The target was the PTS sugar transporter subunit IIA from Lacticaseibacillus.

Target sequence: MEIRPDQIKLDFDVESYRDALGQLCADFRKQGLVDAEYYEEILSREKRYPTGFKFPSVGVAIPHTDYNPYKRRGIMVARLKAPVLVRRIDVPSEEIPVSFILLTLPDGGHAQLDFLMNMISVFKNESKVKVLETTKNTELMADILNGR

Starting antibody Fv, each chain numbered sequentially: VH: EVQLQESGPSLVKPSQTLSLTCSVTGDSISSDDLSWIRKFPGNKLEYMGYIWDKDHTNYHPSLKSRISITRDTSKNQHYLQLSSVTTEDTATYYCANDGDVYWGEGTLVTVSA VL: DIVLTQSPATLSVTPGDSVSLSCRASQSVSIGLHWYQQKSHESPRLLIKYILFLMSGIPSRFSGSGSGTDFTLSINSVETEDFGMYFCQQASYRYPTFGGGTKLEIK

In silico complex, binder last:
């Protein structure tokens, strides 16, 4: 999966993780990629299987669901204006501050795993994260997130 | 630290209802999410079902007519009821929460005449 | 239901050996494949989520790989505390299921 600059939101202003998911899912719905049930599927999945990743210098949420009613591809990357609390994937009794949300529509296979591996590699790199947190150049952000 | 503990009878007669309680203690953010899993003799695991977001349940299809998972959030307790048991229901019963990350110690239930 | 077939059923090794445990799904489970360990007289313990993500506190000698329908749990240099049962689990938005398990035992 390739991330395009038009899939990146800068300074995304939200009150909570729930609010962030609601706005991102609504955006997917506006694009005709999902139906009204998608938000509830994402929210229900995150309640049971939280996806807060704690990296050395940043928290990242990677919410996902197998629910893809129209079989569409979709990616949205949101850099939050202020961090929100998300339950930690490997210690779900803890919450961590998250500054990036990476929302994808499932493809059911290798590309989804490769995306996860690429994102883990990018966000482990503190120098790349410093650029991702500060730049307003979405072409540069897309290049970094794509592993270039 | 999240702690789970199963409790209930260790012996149940065939045709009776097996009733177990799972008590959750410690700092769990998601108090509504709880699963019941059992291990049969021979080390086979079966996911029996789970409850989430208060009223929503998902049960193993083969158990749907016999199983009920409920909760009392004021006590941080969840309950398993399995009706019309047979000797094939003999197993160690576990509760788990937070997407099956935290598990109880398990309780052996024997179904015998 | 998604059937998960684990092989071998039993694996006998000497401490220090490196091993691979197989899990094959009857259909694609995307990234929703997880690994559990269960030692004698203990509860199952989640080792790996999403094929490859090592849970907090799990030794780095454990690793996961695979995709689609074929998945592998690897243990580099088995230690005496590693003997026990290993289960794969699929946990998609459908009903979760477990594999039949692999017993790792001392030779």
């Amino acid at each position: 999966m390739e991330i395009r600059p038009d899939q990146i939101k800068l300074d995304f202003d939200v009150e909570s993780y729930r609010d962030a998911l609601g706005q991102l899912c609504a955006d997917f719905r506006k694009q005709g990629l999902v139906d009204a049930e998608y938000y509830e599927e994402i929210l229900s999945r995150e309640k049971r299987y939280p996806t807060g990743f704690k990296f050395p210098s940043v928290g990242v949420a990677i919410p996902h669901t197998d629910y893809n009613p129209y079989k569409r591809r979709g990616i949205m990357v949101a850099r939050l204006k202020a961090p929100v609390l998300v339950r930690r994937i490997d210690v779900p009794s803890e919450e961590i501050p998250v500054s990036f949300i990476l929302l994808t529509l499932p493809d059911g296979g290798h590309a989804q795993l490769d995306f996860l591996m690429n994102m883990i590699s990018v966000f482990k790199n503190e120098s790349k994260v410093k650029v991702l947190e500060t730049t307003k150049n979405t072409e540069l952000m897309a290049d970094i997130l794509n592993g270039r | 630290e999240v702690q789970l503990q199963e409790s209930g009878p260790s012996l149940v007669k065939p045709s009776q209802t097996l009733s177990l309680t799972c008590s959750v203690t410690g700092d769990s953010i998601s108090s509504d999410d709880l699963s019941w899993i059992r291990k049969f003799p021979g080390n086979k695991l079966e996911y029996m079902g789970y409850i989430w977001d208060k009223d929503h349940t998902n049960y193993h299809p083969s158990l749907k007519s016999r199983i009920s998972i409920t909760r009392d959030t004021s006590k941080n307790q969840h309950y398993l009821q399995l009706s019309s048991v047979t000797t094939e229901d003999t197993a160690t019963y576990y509760c788990a929460n937070d997407g099956d990350v935290y598990w109880g110690e398990g309780t052996l239930v024997t179904v015998s005449a | 239901d998604i059937v998960l077939t684990q092989s071998p059923a039993t694996l006998s090794v000497t401490p220090g050996d490196s091993v691979s445990l197989s899990c094959r799904a009857s259909q694609s489970v995307s990234i929703g494949l997880h690994w559990y360990q269960q030692k004698s007289h203990e509860s199952p313990r989640l080792l790996i989520k999403y094929i490859l993500f090592l849970m907090s506190g799990i030794p780095s000698r454990f690793s996961g790989s695979g995709s689609g329908t074929d998945f592998t749990l690897s243990i580099n240099s088995v230690e005496t505390e590693d003997f026990g049962m290993y289960f794969c689990q699929q946990a998609s938005y459908r009903y979760p299921t477990f594999g039949g398990g692999t017993k790792l035992e001392i030779k």

All structures and binding outcomes here are computed predictions, and none was measured experimentally.

## Round 1: light-chain 32 and 53

Light-chain Gly32 (CDR-L1), which had no steady contact, was mutated to Asp, and Phe53 (CDR-L2), which lay against target Phe53, Ile89 and Asp90, to Ile. Predicted affinity rose, and this design became the incumbent.

Asp32 formed a salt bridge with target Arg45 and a hydrogen bond to His64, despite the like charge of nearby Asp66. Ile53 kept the two hydrophobic partners. The new polar bonds plausibly helped, though neither mutation was tested alone.

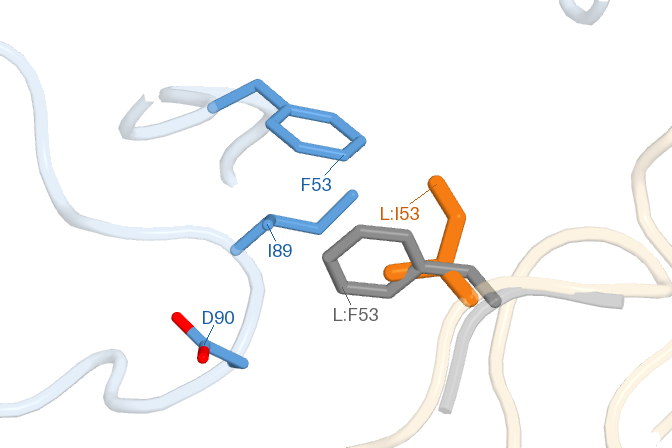
Light-chain Phe53 to Ile beside target Phe53, Ile89 and Asp90, with the old side chain gray, the new one orange and target residues blue. These views use one predicted model apiece and draw its polar contacts as dashes; the description keeps to bonds found in a majority of the models.

## Round 2: light-chain 54 and 56

In light-chain CDR-L2, Leu54 to Tyr and Ser56 to His replaced residues that respectively grazed and rested on target Asp90. Predicted binding hardly moved, so the incumbent stayed.

Tyr54 remained marginal, while His56 also reached target Val91. This edge of the interface seemed to tolerate larger side chains without rewarding them.

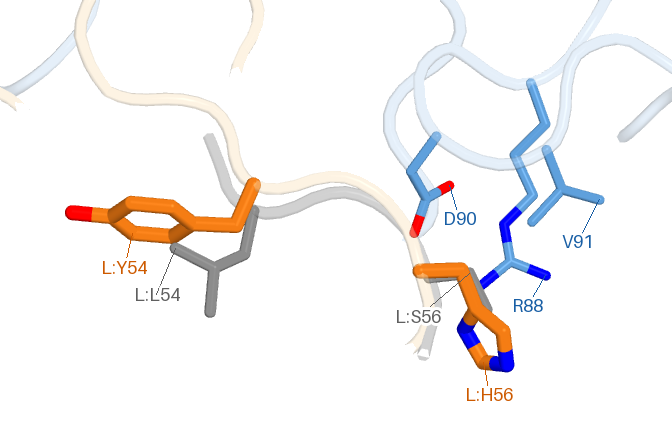
Light-chain Leu54 to Tyr and Ser56 to His near target Arg88, Asp90 and Val91.

## Round 3: heavy-chain 99 and light-chain 32

Heavy-chain Gly99 (CDR-H3), hydrogen-bonded backbone to backbone with target Arg48, became Ala. Light-chain Asp32, partner of target Arg45 and His64, became Thr. The calculation disfavored the pair.

Ala99 touched target Arg48 and Tyr49 but lost the backbone bond. Thr32 hydrogen-bonded to target Arg45 and Asp66 but could not form a salt bridge. Either loss could explain the decline.

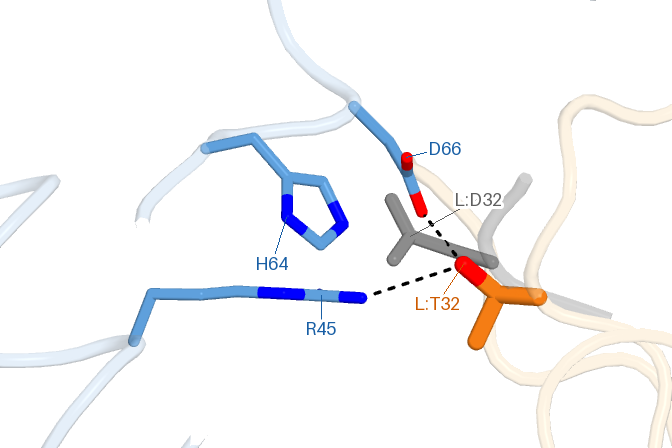
Light-chain Asp32 to Thr among target Arg45, His64 and Asp66.

## Round 4: light-chain 31 and 92

Light-chain Ile31 (CDR-L1), nestled against target His64, Gln112 and Leu113, was changed to Thr, and Ser92 (CDR-L3), which brushed target Arg45 and Asp66, to Lys. The variant was predicted to bind worse.

Lys92 gained a salt bridge to target Asp66, but both Thr31 and light-chain Asp32 lost contact with target His64. The new charge pair apparently could not offset a looser fit around that histidine.

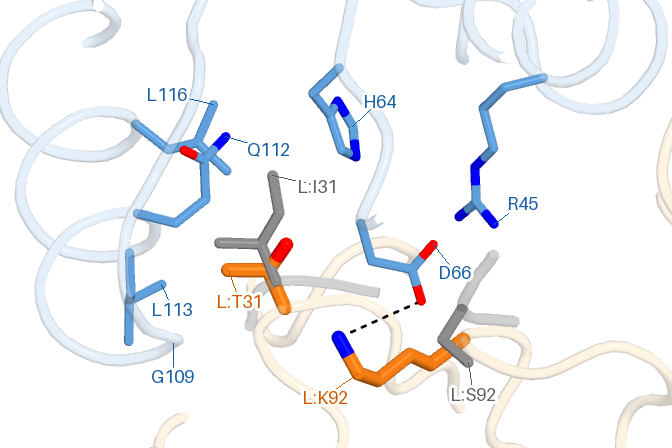
Light-chain Ile31 to Thr and Ser92 to Lys with target Arg45, His64, Asp66, Gln112 and Leu113.

## Round 5: heavy-chain 29 and 50

The heavy-chain mutations were Ile29 to His (CDR-H1) and Tyr50 to Glu (CDR-H2), at residues lying against target Glu95 and Arg48, respectively. Predicted affinity fell sharply.

His29 added contact with target Ser93. Glu50 paired with target Arg48, but heavy-chain Asp33 lost its own salt bridge to that arginine. The design may have given up a useful aromatic ring merely to exchange one acidic partner for another.

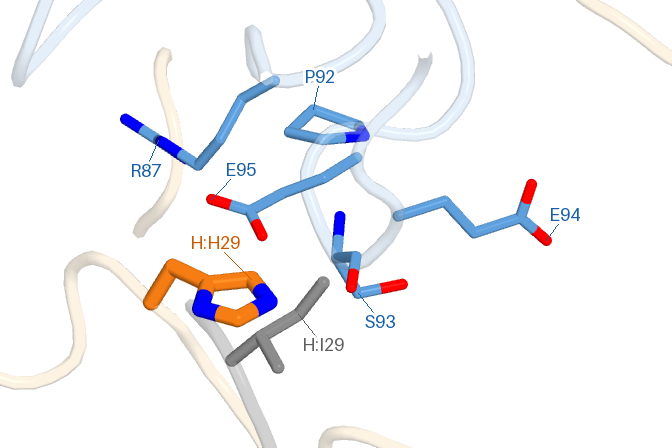
Heavy-chain Ile29 to His near target Arg87, Ser93 and Glu95.

## Round 6: position 31 of both chains

Heavy-chain Ser31 (CDR-H1), only glancing off target Lys47 and Arg87, became Ala. Light-chain Ile31, in contact with target His64, Gln112 and Leu113, became Asn. The calculation strongly disfavored this design.

Ala31 made no steady contact, and Asn31 retained only target Gln112. A polar amide is a poor partner for leucine, making the light-chain mutation the likelier cause.

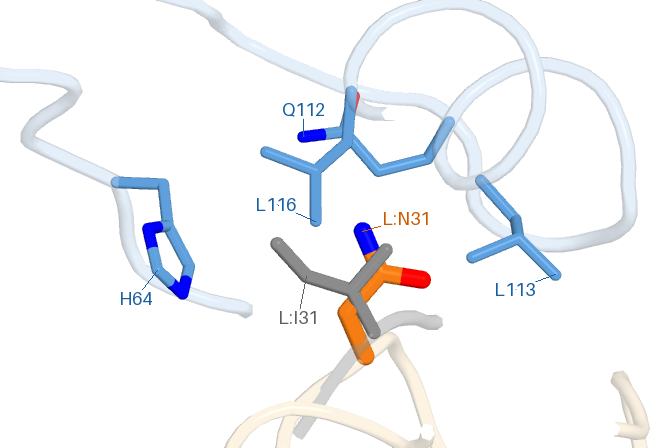
Light-chain Ile31 to Asn beside target His64, Gln112, Leu113 and Leu116.

## Round 7: heavy-chain 50 and light-chain 55

Heavy-chain Tyr50 to Asp removed the ring beside target Arg48, and light-chain Met55 to His (CDR-L2) altered a contact with target Asp90. Binding was predicted to be far worse.

His55 lost touch with the target. Asp50 formed a salt bridge to target Arg48, but the pose shifted, breaking those from heavy-chain Asp33 to target Arg48 and heavy-chain Asp53 to target Lys47. As in round 5, another acid seemed to compete with existing ones.

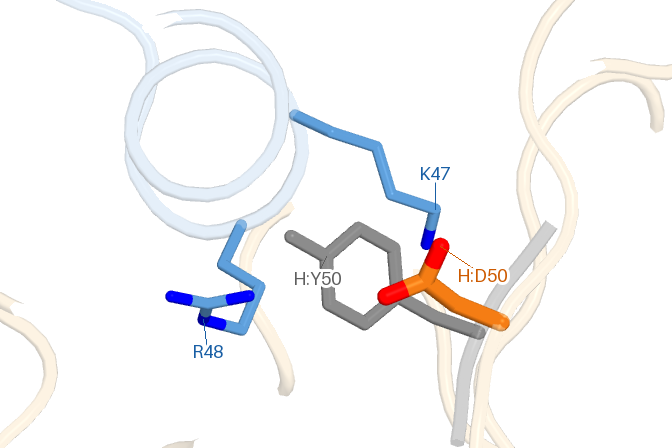
Heavy-chain Tyr50 to Asp by target Lys47 and Arg48, with the old binder laid onto the new pose.

## Round 8: heavy-chain 98 and 100

In heavy-chain CDR-H3, Asp98, which bridged to target Arg87 and touched Pro92, became Glu. Asp100, salt-bridged to target Arg48, became Ser. Predicted affinity dropped.

Glu98 only skimmed target Arg48, Ser100 had no steady partner, and heavy-chain Asp33 also let go of that arginine. Stripping Arg48 of these acidic partners was a plausible cost.

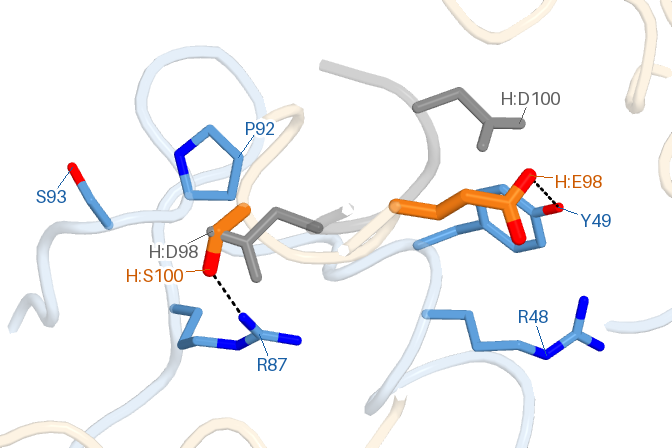
Heavy-chain Asp98 to Glu and Asp100 to Ser near target Arg48, Arg87 and Pro92.

## Round 9: heavy-chain 31 and 102

Heavy-chain Ser31, at the fringe of target Lys47 and Arg87, was mutated to Pro. Heavy-chain Tyr102 (CDR-H3), which covered target Pro92 and Ser93 and hydrogen-bonded to the latter, was mutated to Glu. The result was a weaker predicted binder.

Neither new residue held a steady contact. Aromatic rings pack well against proline, a fit that glutamate probably could not reproduce.

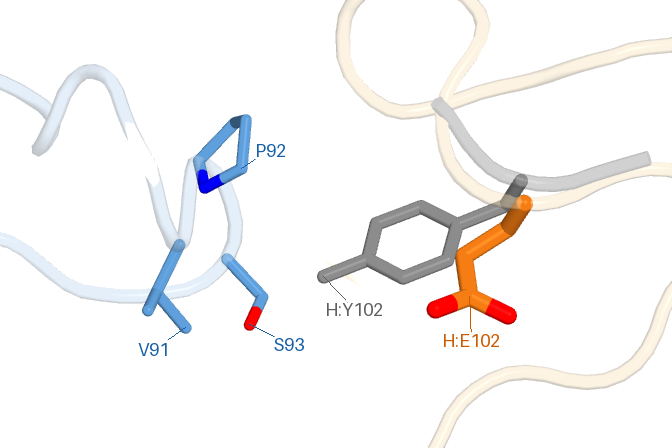
Heavy-chain Tyr102 to Glu beside target Val91, Pro92 and Ser93.

## Round 10: heavy-chain 35 and 99

Heavy-chain Ser35 to Asp (CDR-H1) and Gly99 to Arg changed a faint contact and a backbone hydrogen bond, both with target Arg48. Predicted affinity plunged.

The complex could not be modelled reliably, so the new contacts were unknown. A bulky positive side chain may have crowded and repelled target Arg48, but that remained conjecture.

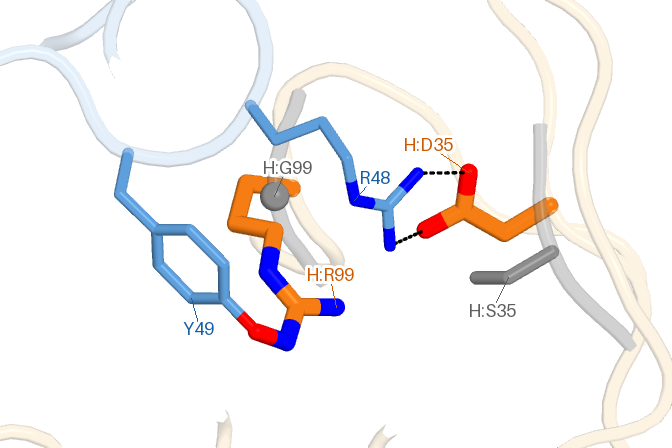
Heavy-chain Ser35 to Asp and Gly99 to Arg near target Arg48 and Tyr49.

## Round 11: heavy-chain 29 and 31

Heavy-chain Ile29, resting on target Glu95, became Thr, and Ser31, just within reach of target Lys47 and Arg87, became Trp. The calculation showed no clear preference, leaving the incumbent in place.

Thr29 only brushed target Arg87, and even the large Trp31 found no steady partner. Both positions appeared peripheral.

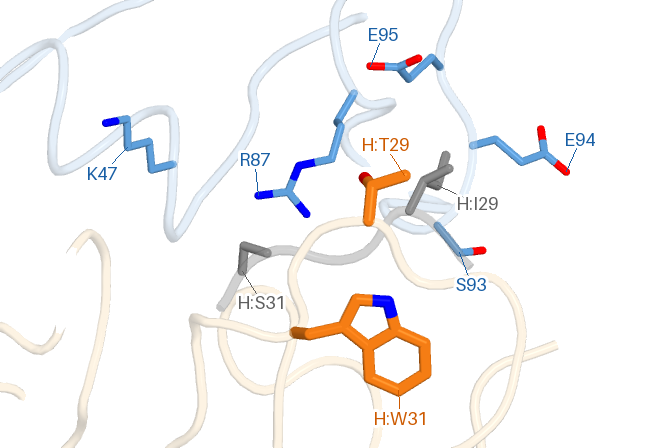
Heavy-chain Ile29 to Thr and Ser31 to Trp near target Lys47, Arg87 and Glu95.

## Round 12: light-chain 56 and 93

Light-chain Ser56, next to target Asp90, was changed to Thr, and Tyr93 (CDR-L3), against target Glu41, Asp66 and Tyr67, to Phe. Predicted affinity held level, and neither mutation was kept.

Thr56 hydrogen-bonded to target Asp90. Phe93 preserved the packing and made a backbone hydrogen bond to target Asp66, suggesting that the tyrosine hydroxyl was dispensable.

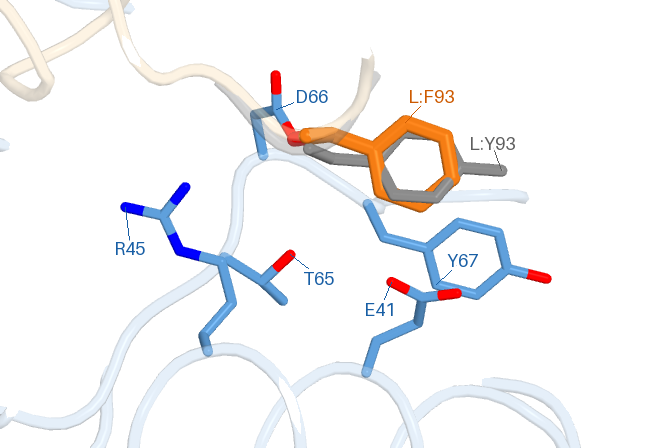
Light-chain Tyr93 to Phe among target Glu41, Asp66 and Tyr67.

## Round 13: heavy-chain 102 and light-chain 55

Heavy-chain Tyr102 to Leu replaced the partner of target Pro92 and Ser93, while light-chain Met55 to His replaced a neighbor of target Asp90. This combination was heavily disfavored by the calculation.

His55 stayed against target Asp90 this time, but Leu102 made no steady contact. Together with round 9, this suggested that position 102 needed tyrosine's ring or hydroxyl, although His55 may have shared the blame.

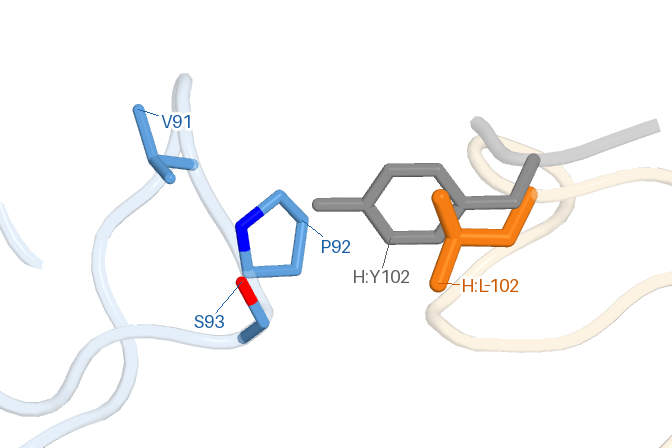
Heavy-chain Tyr102 to Leu beside target Val91, Pro92 and Ser93.

## Round 14: heavy-chain 31 and light-chain 92

Heavy-chain Ser31 to Pro was paired with light-chain Ser92 to Asn. The first serine had grazed target Lys47 and Arg87, the second Arg45 and Asp66. Predicted binding weakened.

Pro31 had no steady partner and Asn92 remained marginal, which explained little. The effect may have been indirect, since heavy-chain Tyr102 slipped off target Pro92.

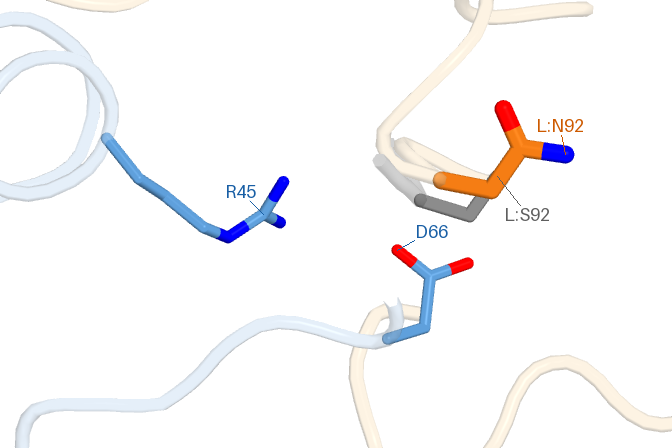
Light-chain Ser92 to Asn near target Arg45 and Asp66.

## Round 15: heavy-chain 98 and light-chain 51

Heavy-chain Asp98, with its salt bridge to target Arg87 and contact with Pro92, became Gly. Light-chain Ile51 (CDR-L2), against target Leu113, became Val. The calculation favored the pair, making it the new incumbent.

Val51 still touched target Leu113, and Gly98 only skimmed Arg48 and Pro92. Heavy-chain Ser30 picked up a hydrogen bond to target Arg87. The contacts did not clearly explain the gain, though glycine may have eased the loop's fit.

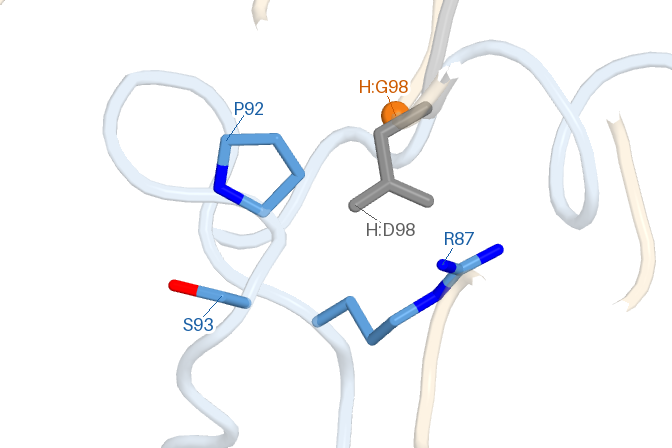
Heavy-chain Asp98 to Gly near target Arg87, Pro92 and Ser93.

## Round 16: light-chain 31 and 55

Light-chain Ile31, touching target His64, Gln112 and Leu113, was shortened to Val, and Met55, beside target Asp90, became Phe. Predicted affinity fell below the incumbent's.

Phe55 kept its contact, but Val31 no longer reached target His64. Like Thr and Asn before it, Val may have filled this site less well than Ile.

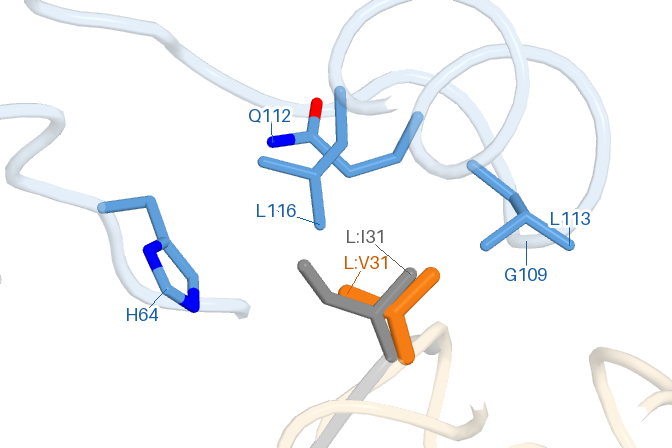
Light-chain Ile31 to Val beside target His64, Gln112 and Leu113.

## Round 17: light-chain 52 and 91

Light-chain Leu52 (CDR-L2), against target Leu113 and Met117, became Ile. Light-chain Ala91 (CDR-L3), which touched target Tyr49 and bonded through its backbone to Arg45, became Val. The variant was predicted to bind better and replaced the incumbent.

Ile52 extended its packing to target Leu116, and Val91 kept both interactions. Light-chain His34 also met target Tyr49, and light-chain Lys49 hydrogen-bonded to the backbone of target Ile89. Snugger hydrophobic packing was a likely reason.

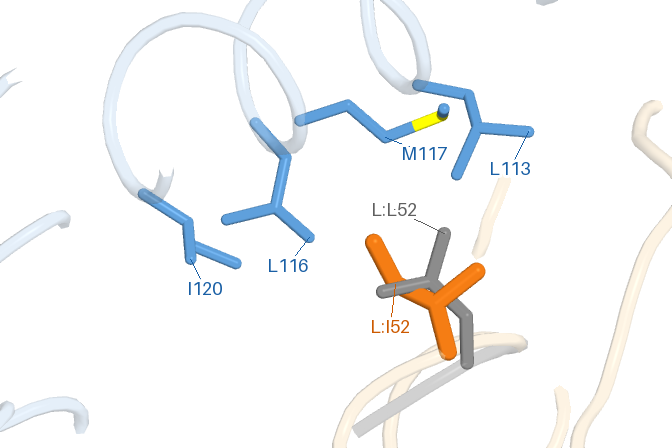
Light-chain Leu52 to Ile against target Leu113, Leu116, Met117 and Ile120.

## The design and its target

The round 17 design was the best overall, with a confidently modelled interface and far better predicted binding than the start. It carried heavy-chain Asp98 to Gly and light-chain Gly32 to Asp, Ile51 to Val, Leu52 to Ile, Phe53 to Ile and Ala91 to Val.

Final sequence: VH: EVQLQESGPSLVKPSQTLSLTCSVTGDSISSDDLSWIRKFPGNKLEYMGYIWDKDHTNYHPSLKSRISITRDTSKNQHYLQLSSVTTEDTATYYCANGGDVYWGEGTLVTVSA VL: DIVLTQSPATLSVTPGDSVSLSCRASQSVSIDLHWYQQKSHESPRLLIKYVIILMSGIPSRFSGSGSGTDFTLSINSVETEDFGMYFCQQVSYRYPTFGGGTKLEIK

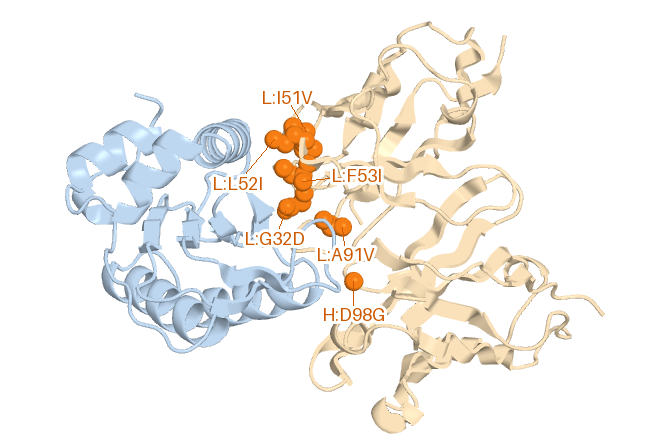
The final complex, with the target pale blue, the binder pale orange and side chains differing from the start as orange spheres.

Mutations came in pairs, so preferences at single positions remained inferences. Around target Arg48, the predictions favored heavy-chain Gly99 for its backbone bond, Asp100 for its charge and Tyr50 for its ring. They also favored acids facing target Arg45 and Lys47, supplied by light-chain Asp32 and heavy-chain Asp53, and heavy-chain Tyr102 over target Pro92 and Ser93.

The target's hydrophobic surface of Phe53, Leu113, Leu116 and Met117 was best matched by branched aliphatic side chains, with Ile at light-chain 31, 52 and 53. Val at light-chain 91 suited target Tyr49.

The calculation disfavored designs with an acid at heavy-chain 50, a side chain at heavy-chain 99, Glu or Leu at heavy-chain 102, smaller or polar residues at light-chain 31, or rings at light-chain 55. A new salt bridge did not raise predicted affinity when it came at the expense of established contacts.